# A Binder for the Lysine-Rich Edge of an Ecp2 Domain

## The surface the binder covers

The target was an Ecp2 effector protein-like domain from Mycosphaerellaceae, a family of fungi.

Target sequence: MQFSTALTALAGLLAYSSIAAASPLAEPQNAGSGNSPSNRCNTRAVTGNQVVKGTAPTWNDCYTLADKFQNEEFFKKSIKVEGNYKKTYGTCGFSITAKAGNFQLGKDDVADLIRSTAGDLGAKSGAYQTGLVPCDTPGTAGGDRGRQTGWTIGNLSAPGPKQG

The binder was a small protein of 89 residues.

Starting binder sequence: MTKEEAIAALIEMLRKAGVSEEDLRRLRELAAAGKYKKLFSLMMILFQDAEEAGRVDEVTVSRDDEYQRMVATRGGRRVRLTIPIKELQ

Backbone model:
């Protein structure tokens, strides 16, 4: 069981993409709930994941991009996105697009998605991963998850189908 | 609406929303100096604070490969700022 106990001070940073209530070492049930100003998406309810082969991003560029979000280099806590939001560092990018309407996006949602994806890309020799994640409607205190979004993380220049 | 016109309109919206004259002056100085990265960052903080306080209806952002955008709404008035990413420094 990988509790990031040493990273529990950063646990808000890793409130995170796993889904499962598991016993000895249960993952946080509140990840992506919207009870945190920095978590506006349910990153444990990601669906439609697809890893696409091609020229991979470097692991270091992806983790640096995630750290920049976590350290609030682009925004504090969360933003409301109209349409799309895209950021790239070196070979690794994050792109997310509304599938229903404006949505809220937390810095920890982004960091969690990027880090989980970097692992998946390494394991599957992928250029990018794409998928769907539900996020909060703007103007809510959090937790409604009423806005489906599509995202793509990795080498955004690689060809192929992308959700974000 | 030009970038300069949108910035002026957003500063006026913040003034009407009760933002301090010190912060408004800082925004004007950043705009005059062409420091658009710092300008956008400060405006986001001020708009988010005003929105949370109910003094602005909504502020949203978007960003693609070419443009950073902000949209703010107050009293039914909607202002959109678009800044080319190459100008964010």
């Amino acid at each position: 069981m990988q509790f990031s106990t040493a990273l529990t001070a950063l646990a808000g940073l890793l409130a995170y993409s796993s889904i499962a209530a598991a016993s000895p070492l249960a993952e946080p049930q509140n990840a992506g709930s919207g009870n945190s100003p920095s978590n506006r998406c349910n990153t444990r309810a990601v669906t439609g994941n697809q890893v696409v082969k091609g020229t991979a991003p470097t692991w270091n560029d992806c983790y640096t991009l995630a750290d920049k979000f976590q350290n609030e280099e682009f925004f504090k806590k969360s933003i409301k996105v109209e349409g799309n939001y895209k950021k790239t560092y070196g070979t690794c990018g994050f792109s997310i697009t509304a599938k229903a309407g404006n949505f809220q996006l937390g810095k920890d949602d982004v960091a969690d998605l990027i880090r989980s994806t970097a692992g998946d890309l390494g394991a599957k020799s992928g250029a990018y991963q794409t998928g769907l994640v539900p996020c909060d409607t703007p103007g809510t205190a959090g937790g409604d998850r009423g806005r489906q979004t599509g995202w793509t993380i990795g080498n955004l220049s690689a060809p192929g189908p992308k959700q974000g | 609406m030009t970038k300069e016109e949108a910035i002026a309109a957003l500063i006026e919206m913040l003034r009407k929303a009760g933002v301090s004259e010190e912060d408004l002056r800082r925004l004007r100085e950043l705009a005059a100096a062409g420091k658009y990265k710092k300008l956008f960052s400060l405006m986001m903080i001020l708009f988010q604070d005003a929105e949370e306080a109910g003094r602005v209806d909504e502020v949203t952002v978007s960003r693609d490969d070419e443009y950073q955008r902000m949209v703010a709404t107050r009293g039914g008035r909607r202002v959109r700022l678009t800044i080319p990413i190459k100008e964010l420094q």

The binder covered one continuous stretch of the target, from Glu72 to Lys87. It began in a loop containing Phe74, Phe75, Lys76 and Lys77, and ran on into strands. There, greasy or aromatic residues (Ile79, Val81, Tyr85) were interspersed with charged ones (Lys80, Glu82, Lys86, Lys87).

Two parts of the binder did most of the work. On helix 3, Gln48 hydrogen-bonded to the backbone of target Ser78, and Glu51 formed a salt bridge with target Lys80. On strand 1, Val61 and Arg63 paired backbone to backbone with the target's strand, while Thr60 reached target Glu82. Nearby, Asp65 formed a salt bridge with target Lys86, and Arg78 formed one with target Glu82.

Every structure here, and every statement about binding, was computed; nothing was measured in a laboratory. Each design was compared with the reference, the best design up to that point.

## Helix 3 and the outer end of strand 1

The first design carried Glu52 to Gln, on helix 3. In the reference, Glu52 had no steady contact with the target. What this substitution was predicted to do to binding, relative to the reference, was reduce it greatly. The model gave no trustworthy placement for the variant, so there were no new contacts to read, and the old ones do not explain so large a loss. The reference was unchanged.

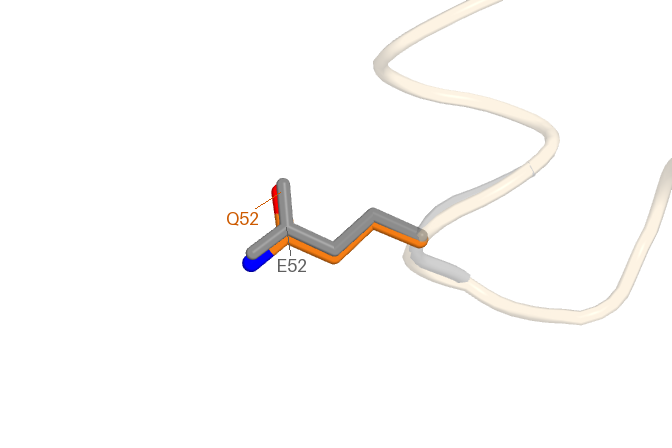
Glu52 to Gln, with the old side chain in gray and the new one in orange; no target residue lies close enough to be drawn. These views use one predicted model apiece and draw its polar contacts as dashes; the description keeps to bonds found in a majority of the models.

The next design combined Arg63 to Tyr, on strand 1, with Asp65 to Asn, in the loop beyond it. Arg63 packed against target Tyr85 and Lys87 and hydrogen-bonded to the backbone of Lys86, though its positive charge sat close to that of Lys87. Asp65 held its salt bridge with Lys86. In this variant, recognition of the target was predicted to be poorer than in the reference, which was kept. Tyr63 packed on Tyr85 and Lys86, but Asn65 made only slight contact with Lys86. The neutral Asn65 could not form a salt bridge, which may have contributed, though the pair cannot be separated.

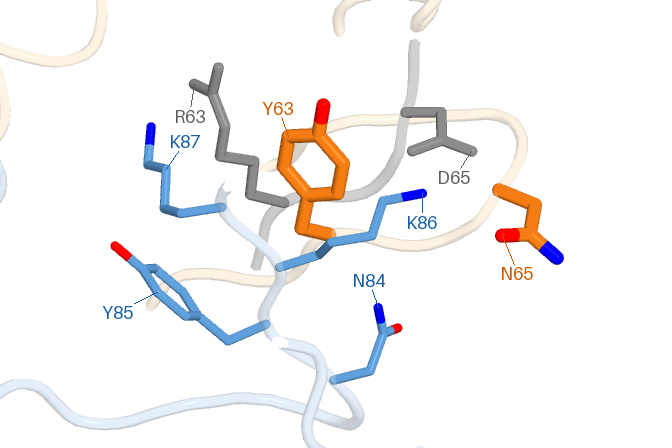
Arg63 to Tyr and Asp65 to Asn, with target residues Asn84, Tyr85, Lys86 and Lys87.

Arg63 to Asn was then tried alone, replacing the same arginine contacts. The substitution was predicted to be neutral for binding, and the reference stayed as it was. Asn63 kept backbone pairing with target Asn84 and a side-chain hydrogen bond to the backbone of Lys86, but gave up the packing on Tyr85 and Lys87. Losing that packing may have been offset by removing a positive charge from beside Lys87.

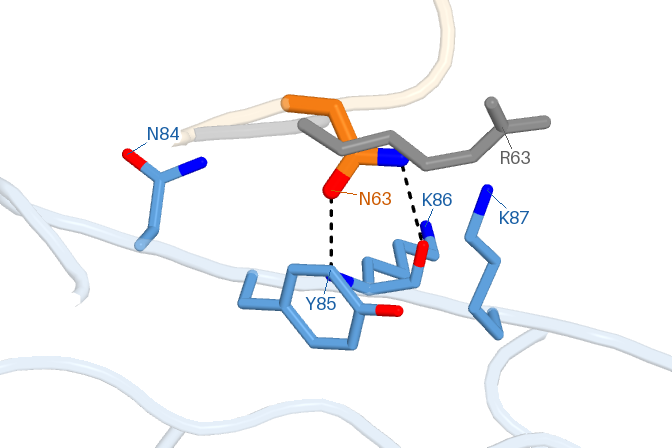
Arg63 to Asn, with target residues Asn84, Tyr85, Lys86 and Lys87.

## The start of strand 1 and its helix neighbor

Two strand 1 residues were replaced together: Glu58 to Leu and Thr60 to Leu. Glu58 lay at the fringe, lightly touching target Lys80, Asn102 and Pro138. Thr60 packed on Lys80 and hydrogen-bonded to Glu82. What the double substitution was predicted to do to binding was reduce it greatly, so it was not carried forward. No reliable placement emerged. Leucine's side chain cannot hydrogen-bond, so the link from position 60 to Glu82 was probably forfeited, but the share of each substitution is unknown.

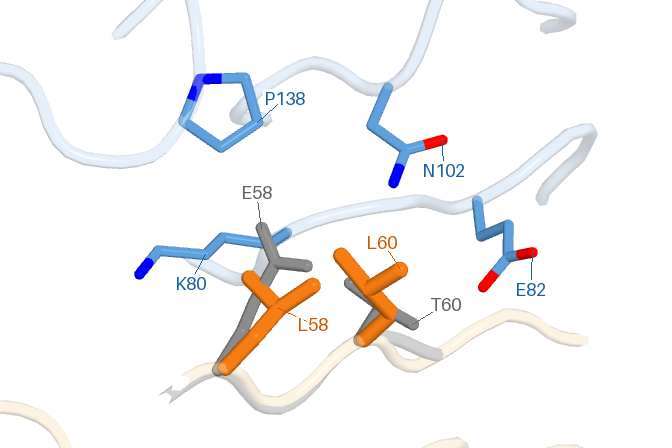
Glu58 to Leu and Thr60 to Leu, with target residues Lys80, Glu82, Asn102 and Pro138.

Another pair joined Glu51 to Asp, on helix 3, with Thr60 to Asn. Glu51 packed on target Lys80 and formed a salt bridge with it; Thr60 touched Lys80 and Glu82 as before. In this variant, recognition of the target was predicted to be far poorer than in the reference, which stood. Again the model could not settle on a placement. Aspartate keeps the negative charge but is shorter than glutamate, so it may have reached Lys80 less well; the effect of Asn60 cannot be told apart.

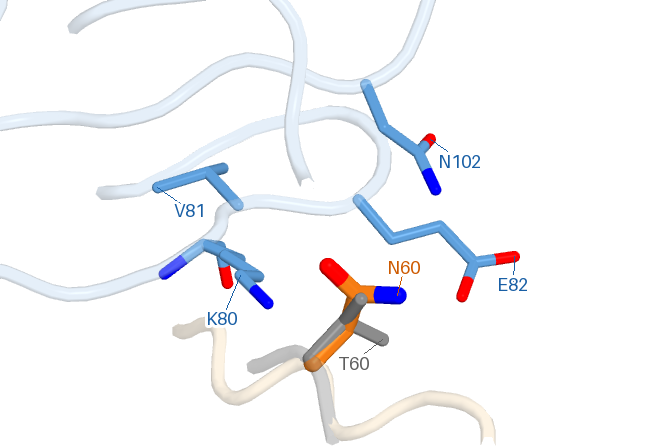
Thr60 to Asn, with target residues Lys80, Val81, Glu82 and Asn102.

## Gln48, Arg63 and the lysines near them

Arg63 to Asn returned, this time with Gln48 to Ser on helix 3. Gln48 hydrogen-bonded to the backbone of target Ser78, and Arg63 had the contacts already described. The combination was predicted to be a large gain for binding, and both substitutions were carried into a new reference. Ser48 hydrogen-bonded to the backbone of Lys76 instead. Asp49, Glu52 and Glu58 now packed on Lys76, Lys77 and Lys80, while Thr60 lost its hydrogen bond to Glu82. Since Asn63 alone had been neutral, the gain probably depended on the smaller Ser48, either by itself or together with Asn63.

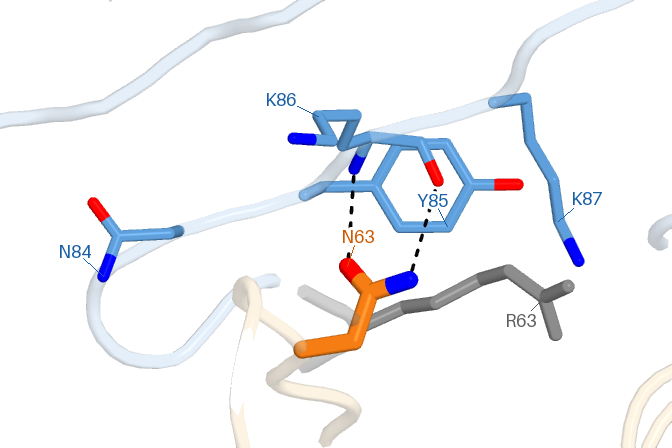
Arg63 to Asn, with target residues Asn84, Tyr85, Lys86 and Lys87.

The following design paired Glu51 to Gly with Asn63 to Ile. Glu51 still held its salt bridge with target Lys80, and Asn63 joined the backbones of Asn84 and Lys86. What these substitutions were predicted to do to binding was reduce it greatly; the reference remained. The variant had no dependable placement. Glycine has no side chain to offer Lys80, and isoleucine's cannot hydrogen-bond, so either change could plausibly have hurt.

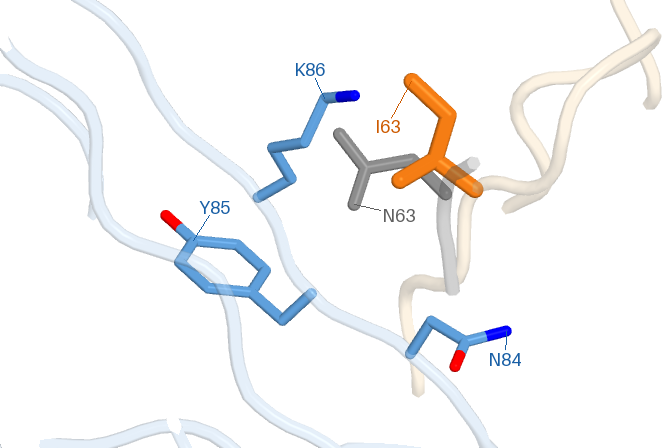
Asn63 to Ile, with target residues Asn84, Tyr85 and Lys86.

## The edge of strand 1 and the loop-facing helix

Val59 to Met altered a strand 1 residue that only grazed target Lys80. In this variant, recognition of the target was predicted to equal that of the reference, which was retained. Met59 made light contact with Ile79 and Lys80, and Ile45 gained packing on Phe74. One greasy side chain had replaced another at a marginal contact, which may be why little changed.

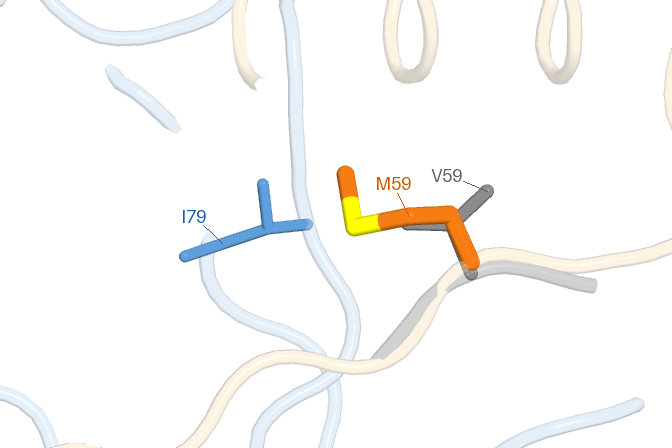
Val59 to Met, with target residue Ile79.

On helix 3, Ile45 to Asn was combined with Asp49 to Tyr. Ile45 packed on target Glu73, and Asp49 both packed on Lys76 and formed a salt bridge with it. The pair was predicted to be a large loss for binding, and neither substitution was kept. The binder's placement shifted: Asn45 packed on Lys76, Tyr49 hydrogen-bonded to Lys76, and Ser48 lost its hydrogen bond there. Replacing the negative charge opposite Lys76 with a neutral side chain may have contributed, but Asn45 changed too.

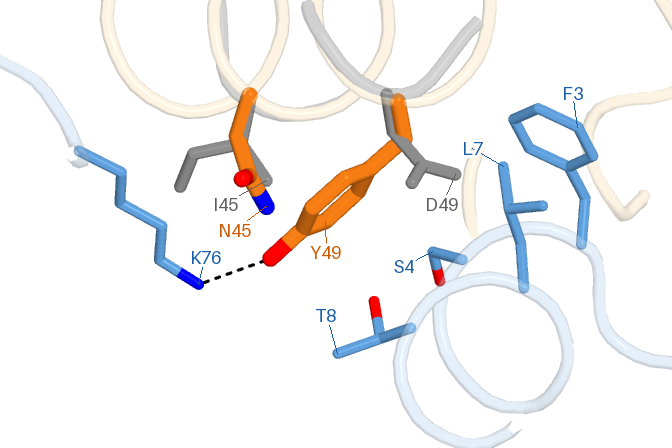
Ile45 to Asn and Asp49 to Tyr, with target residues Phe3, Ser4, Leu7, Thr8 and Lys76.

Glu58 to Trp and Val61 to Glu came next, both on strand 1. Glu58 packed on target Lys80. Val61 packed on Ile79, Val81 and Tyr85, and its backbone paired with Lys80 and Glu82. What this double substitution was predicted to do to binding was reduce it greatly, leaving the reference in place. No credible placement was found. A charged Glu61 would suit the greasy neighborhood of Ile79 and Val81 poorly, a likely cause, though Trp58 was not tested separately.

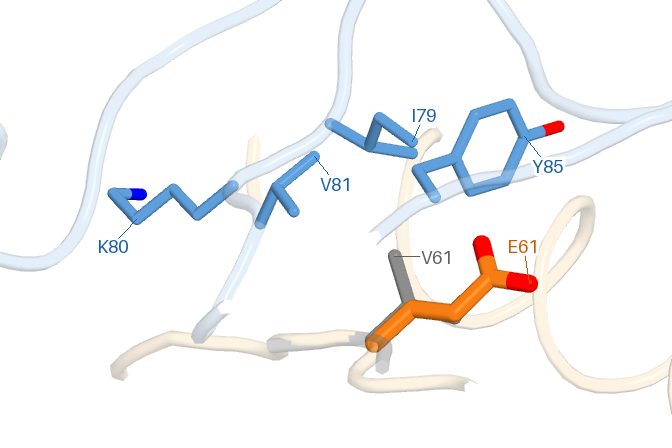
Val61 to Glu, with target residues Ile79, Lys80, Val81 and Tyr85.

## Back along helix 3

Ser48 to Met replaced the serine whose side chain hydrogen-bonded to the backbone of target Lys76. In this variant, recognition of the target was predicted to be poorer than in the reference, which was kept. Met48 brushed Lys76 and Ser78 only lightly. Thr60 regained its hydrogen bond to Glu82, but Asp49, Glu52 and Glu58 lost their packing on the lysines. Methionine is bulkier and cannot replace serine's hydrogen bond, which probably explains part of the loss.

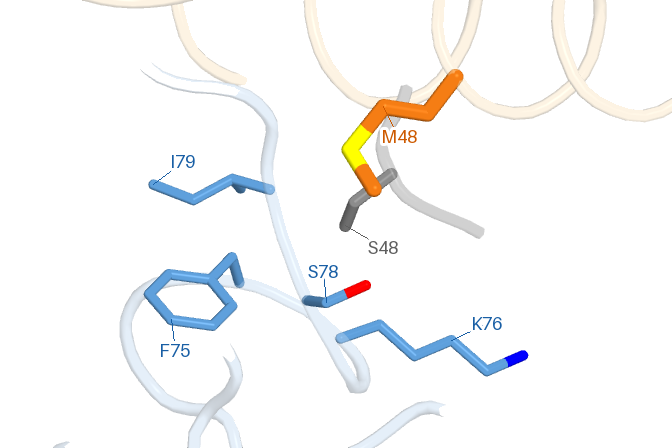
Ser48 to Met, with target residues Phe75, Lys76, Ser78 and Ile79.

Met44 to Phe, on helix 3, was joined with Val59 to Leu. Met44 lightly touched target Phe74, Phe75 and Ile79, while Val59 grazed Lys80. The pair was predicted to be a large loss for binding and was set aside. The model offered no firm placement, and such slight original contacts do not account for the size of the drop.

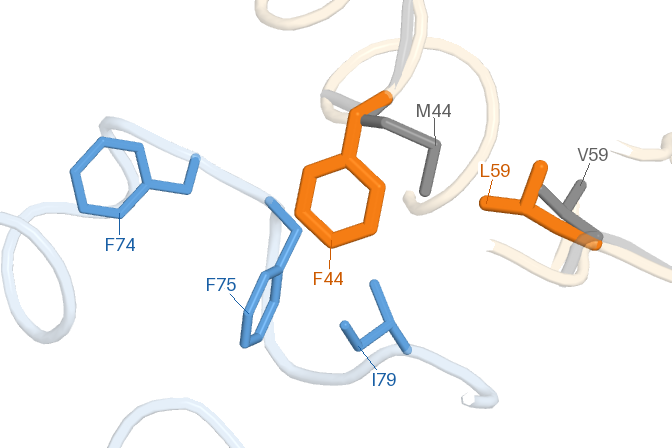
Met44 to Phe and Val59 to Leu, with target residues Phe74, Phe75 and Ile79.

## Off the contact face, and the upstream helix

Tyr67 to Ala changed a strand 2 residue with no steady contact with the target. What this substitution was predicted to do to binding was improve it, and Ala67 entered the reference. The alanine made no steady contact either; the one gain was packing between Ile45 and target Phe75. The contacts do not clearly explain the improvement.

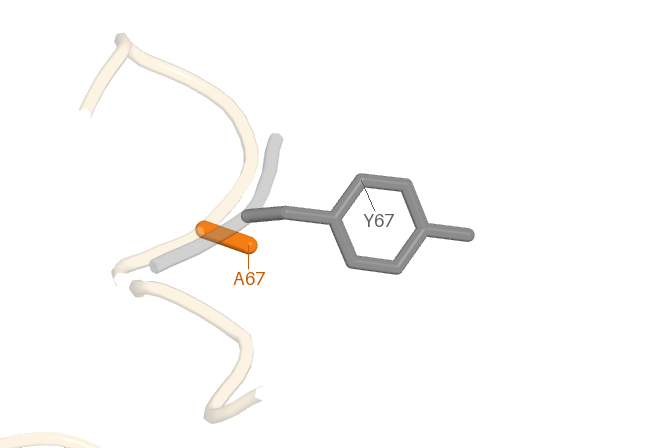
Tyr67 to Ala; no target residue lies close enough to be drawn.

Ser41 to Asp and Glu52 to Gln followed, both on helix 3. Ser41 lightly touched target Glu73, Phe74 and Lys87; Glu52 now packed on Lys77 and formed a salt bridge with it. In this variant, recognition of the target was predicted to be improved over the reference, and both substitutions were carried forward. Asp41 packed on Phe74 and formed a salt bridge with Lys87. Gln52 hydrogen-bonded to the backbones of Lys76 and Ser78 and still packed on Lys77. The new opposite-charge pairing at Lys87 may have helped, but the two contributions were not separated. Gln52 had accompanied a large predicted loss in the starting design, so its effect seems to depend on its surroundings.

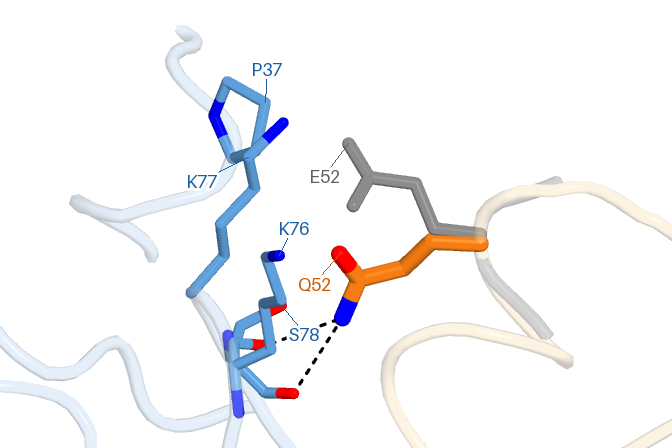
Glu52 to Gln, with target residues Pro37, Lys76, Lys77 and Ser78.

Asp41 to Asn tested the new residue, which packed on target Phe74 and paired with Lys87. The substitution was predicted to be neutral for binding, and the reference kept Asp41. Asn41 hydrogen-bonded to Lys87 in place of the salt bridge. A polar side chain may therefore be sufficient here, even without the charge.

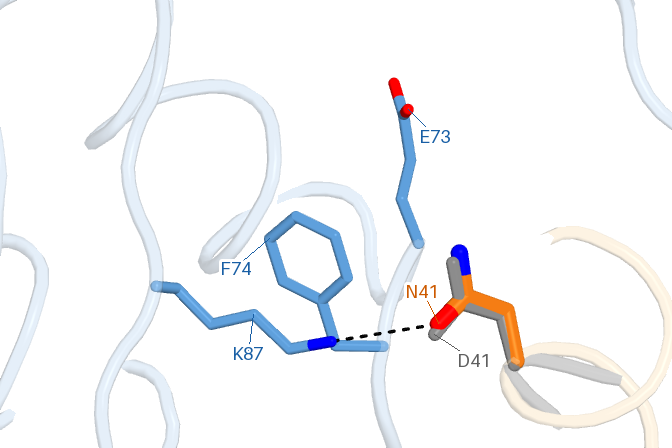
Asp41 to Asn, with target residues Glu73, Phe74 and Lys87.

Asp49 to Ser was paired with Val59 to Asp. Asp49 packed on target Lys76 and formed a salt bridge with it; Val59 grazed Lys80. What the pair was predicted to do to binding was reduce it greatly, so the reference did not change. No usable placement resulted. The uncharged Ser49 could not form the salt bridge with Lys76, a plausible cause, but Asp59 may also have mattered.

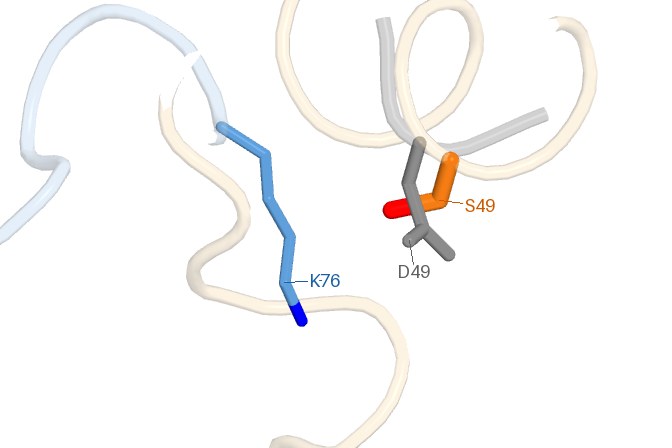
Asp49 to Ser, with target residue Lys76.

Ile45 to Val and Asp49 to Glu made smaller changes to helix 3. Ile45 packed on target Glu73 and Phe74, and Asp49 had its contacts with Lys76. In this variant, recognition of the target was predicted to equal that of the reference, which was retained. Val45 still packed on Phe74 and Glu49 on Lys76, though without a steady salt bridge. Both replacements preserved the character of the original side chain, greasy at 45 and acidic at 49, which probably explains the tolerance.

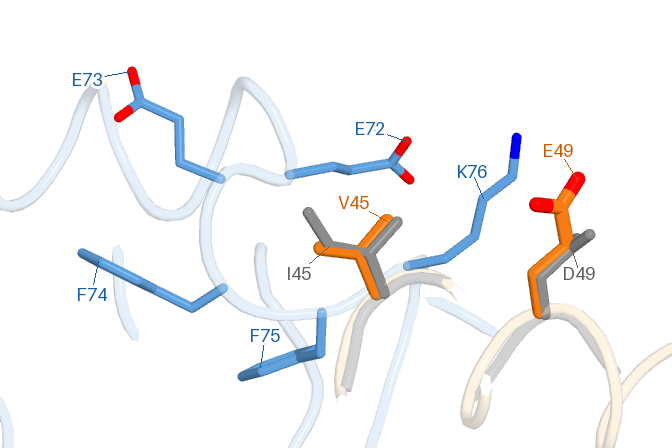
Ile45 to Val and Asp49 to Glu, with target residues Glu72, Glu73, Phe74, Phe75 and Lys76.

The overall best design therefore combined Ser41 to Asp, Gln48 to Ser, Glu52 to Gln, Arg63 to Asn and Tyr67 to Ala. It was predicted to bind far better than the starting design.

Best binder sequence: MTKEEAIAALIEMLRKAGVSEEDLRRLRELAAAGKYKKLFDLMMILFSDAEQAGRVDEVTVSNDDEAQRMVATRGGRRVRLTIPIKELQ

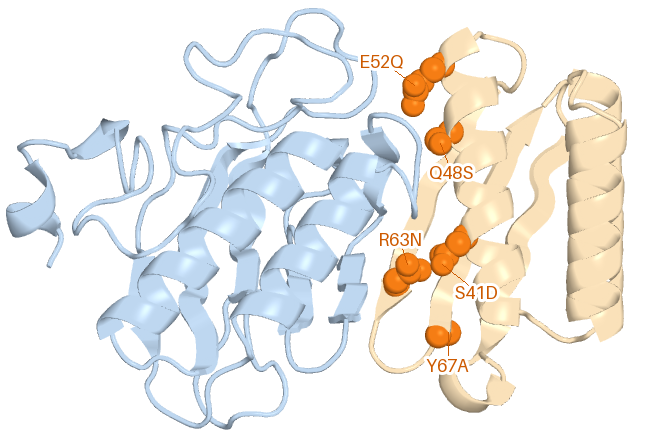
The whole complex, with the target in pale blue, the binder in pale orange and the side chains that differ from the start as orange spheres.

## What this target wants from a binder

The predictions favor a helix that brings acidic and polar side chains to the target's lysines, beside a strand that pairs with the target's own. At position 41, aspartate and asparagine were predicted to serve equally well near Lys87. Position 45 favors a greasy residue against Phe74, and position 49 an acidic one near Lys76; the polar or neutral replacements there lost, but always in pairs. At 48, a small serine that hydrogen-bonds to the backbone of Lys76 looks better than bulky methionine. Glutamate at 51 is the safest choice for Lys80, although its replacements were never tested alone. Glutamine at 52 worked only in the later setting.

On the strand, valine at 61 suits Ile79, Val81 and Tyr85, and a charge there is best avoided. Asparagine at 63 is well supported, whereas tyrosine and isoleucine appeared only in losing pairs. Aspartate at 65 pairs with Lys86 and is worth keeping. Positions 58 and 60 gave no successful replacement, though none was tried alone; 59 accepted methionine. Finally, the predicted gain from alanine at 67 is a reminder that a residue off the contact face can matter for reasons the contacts do not show.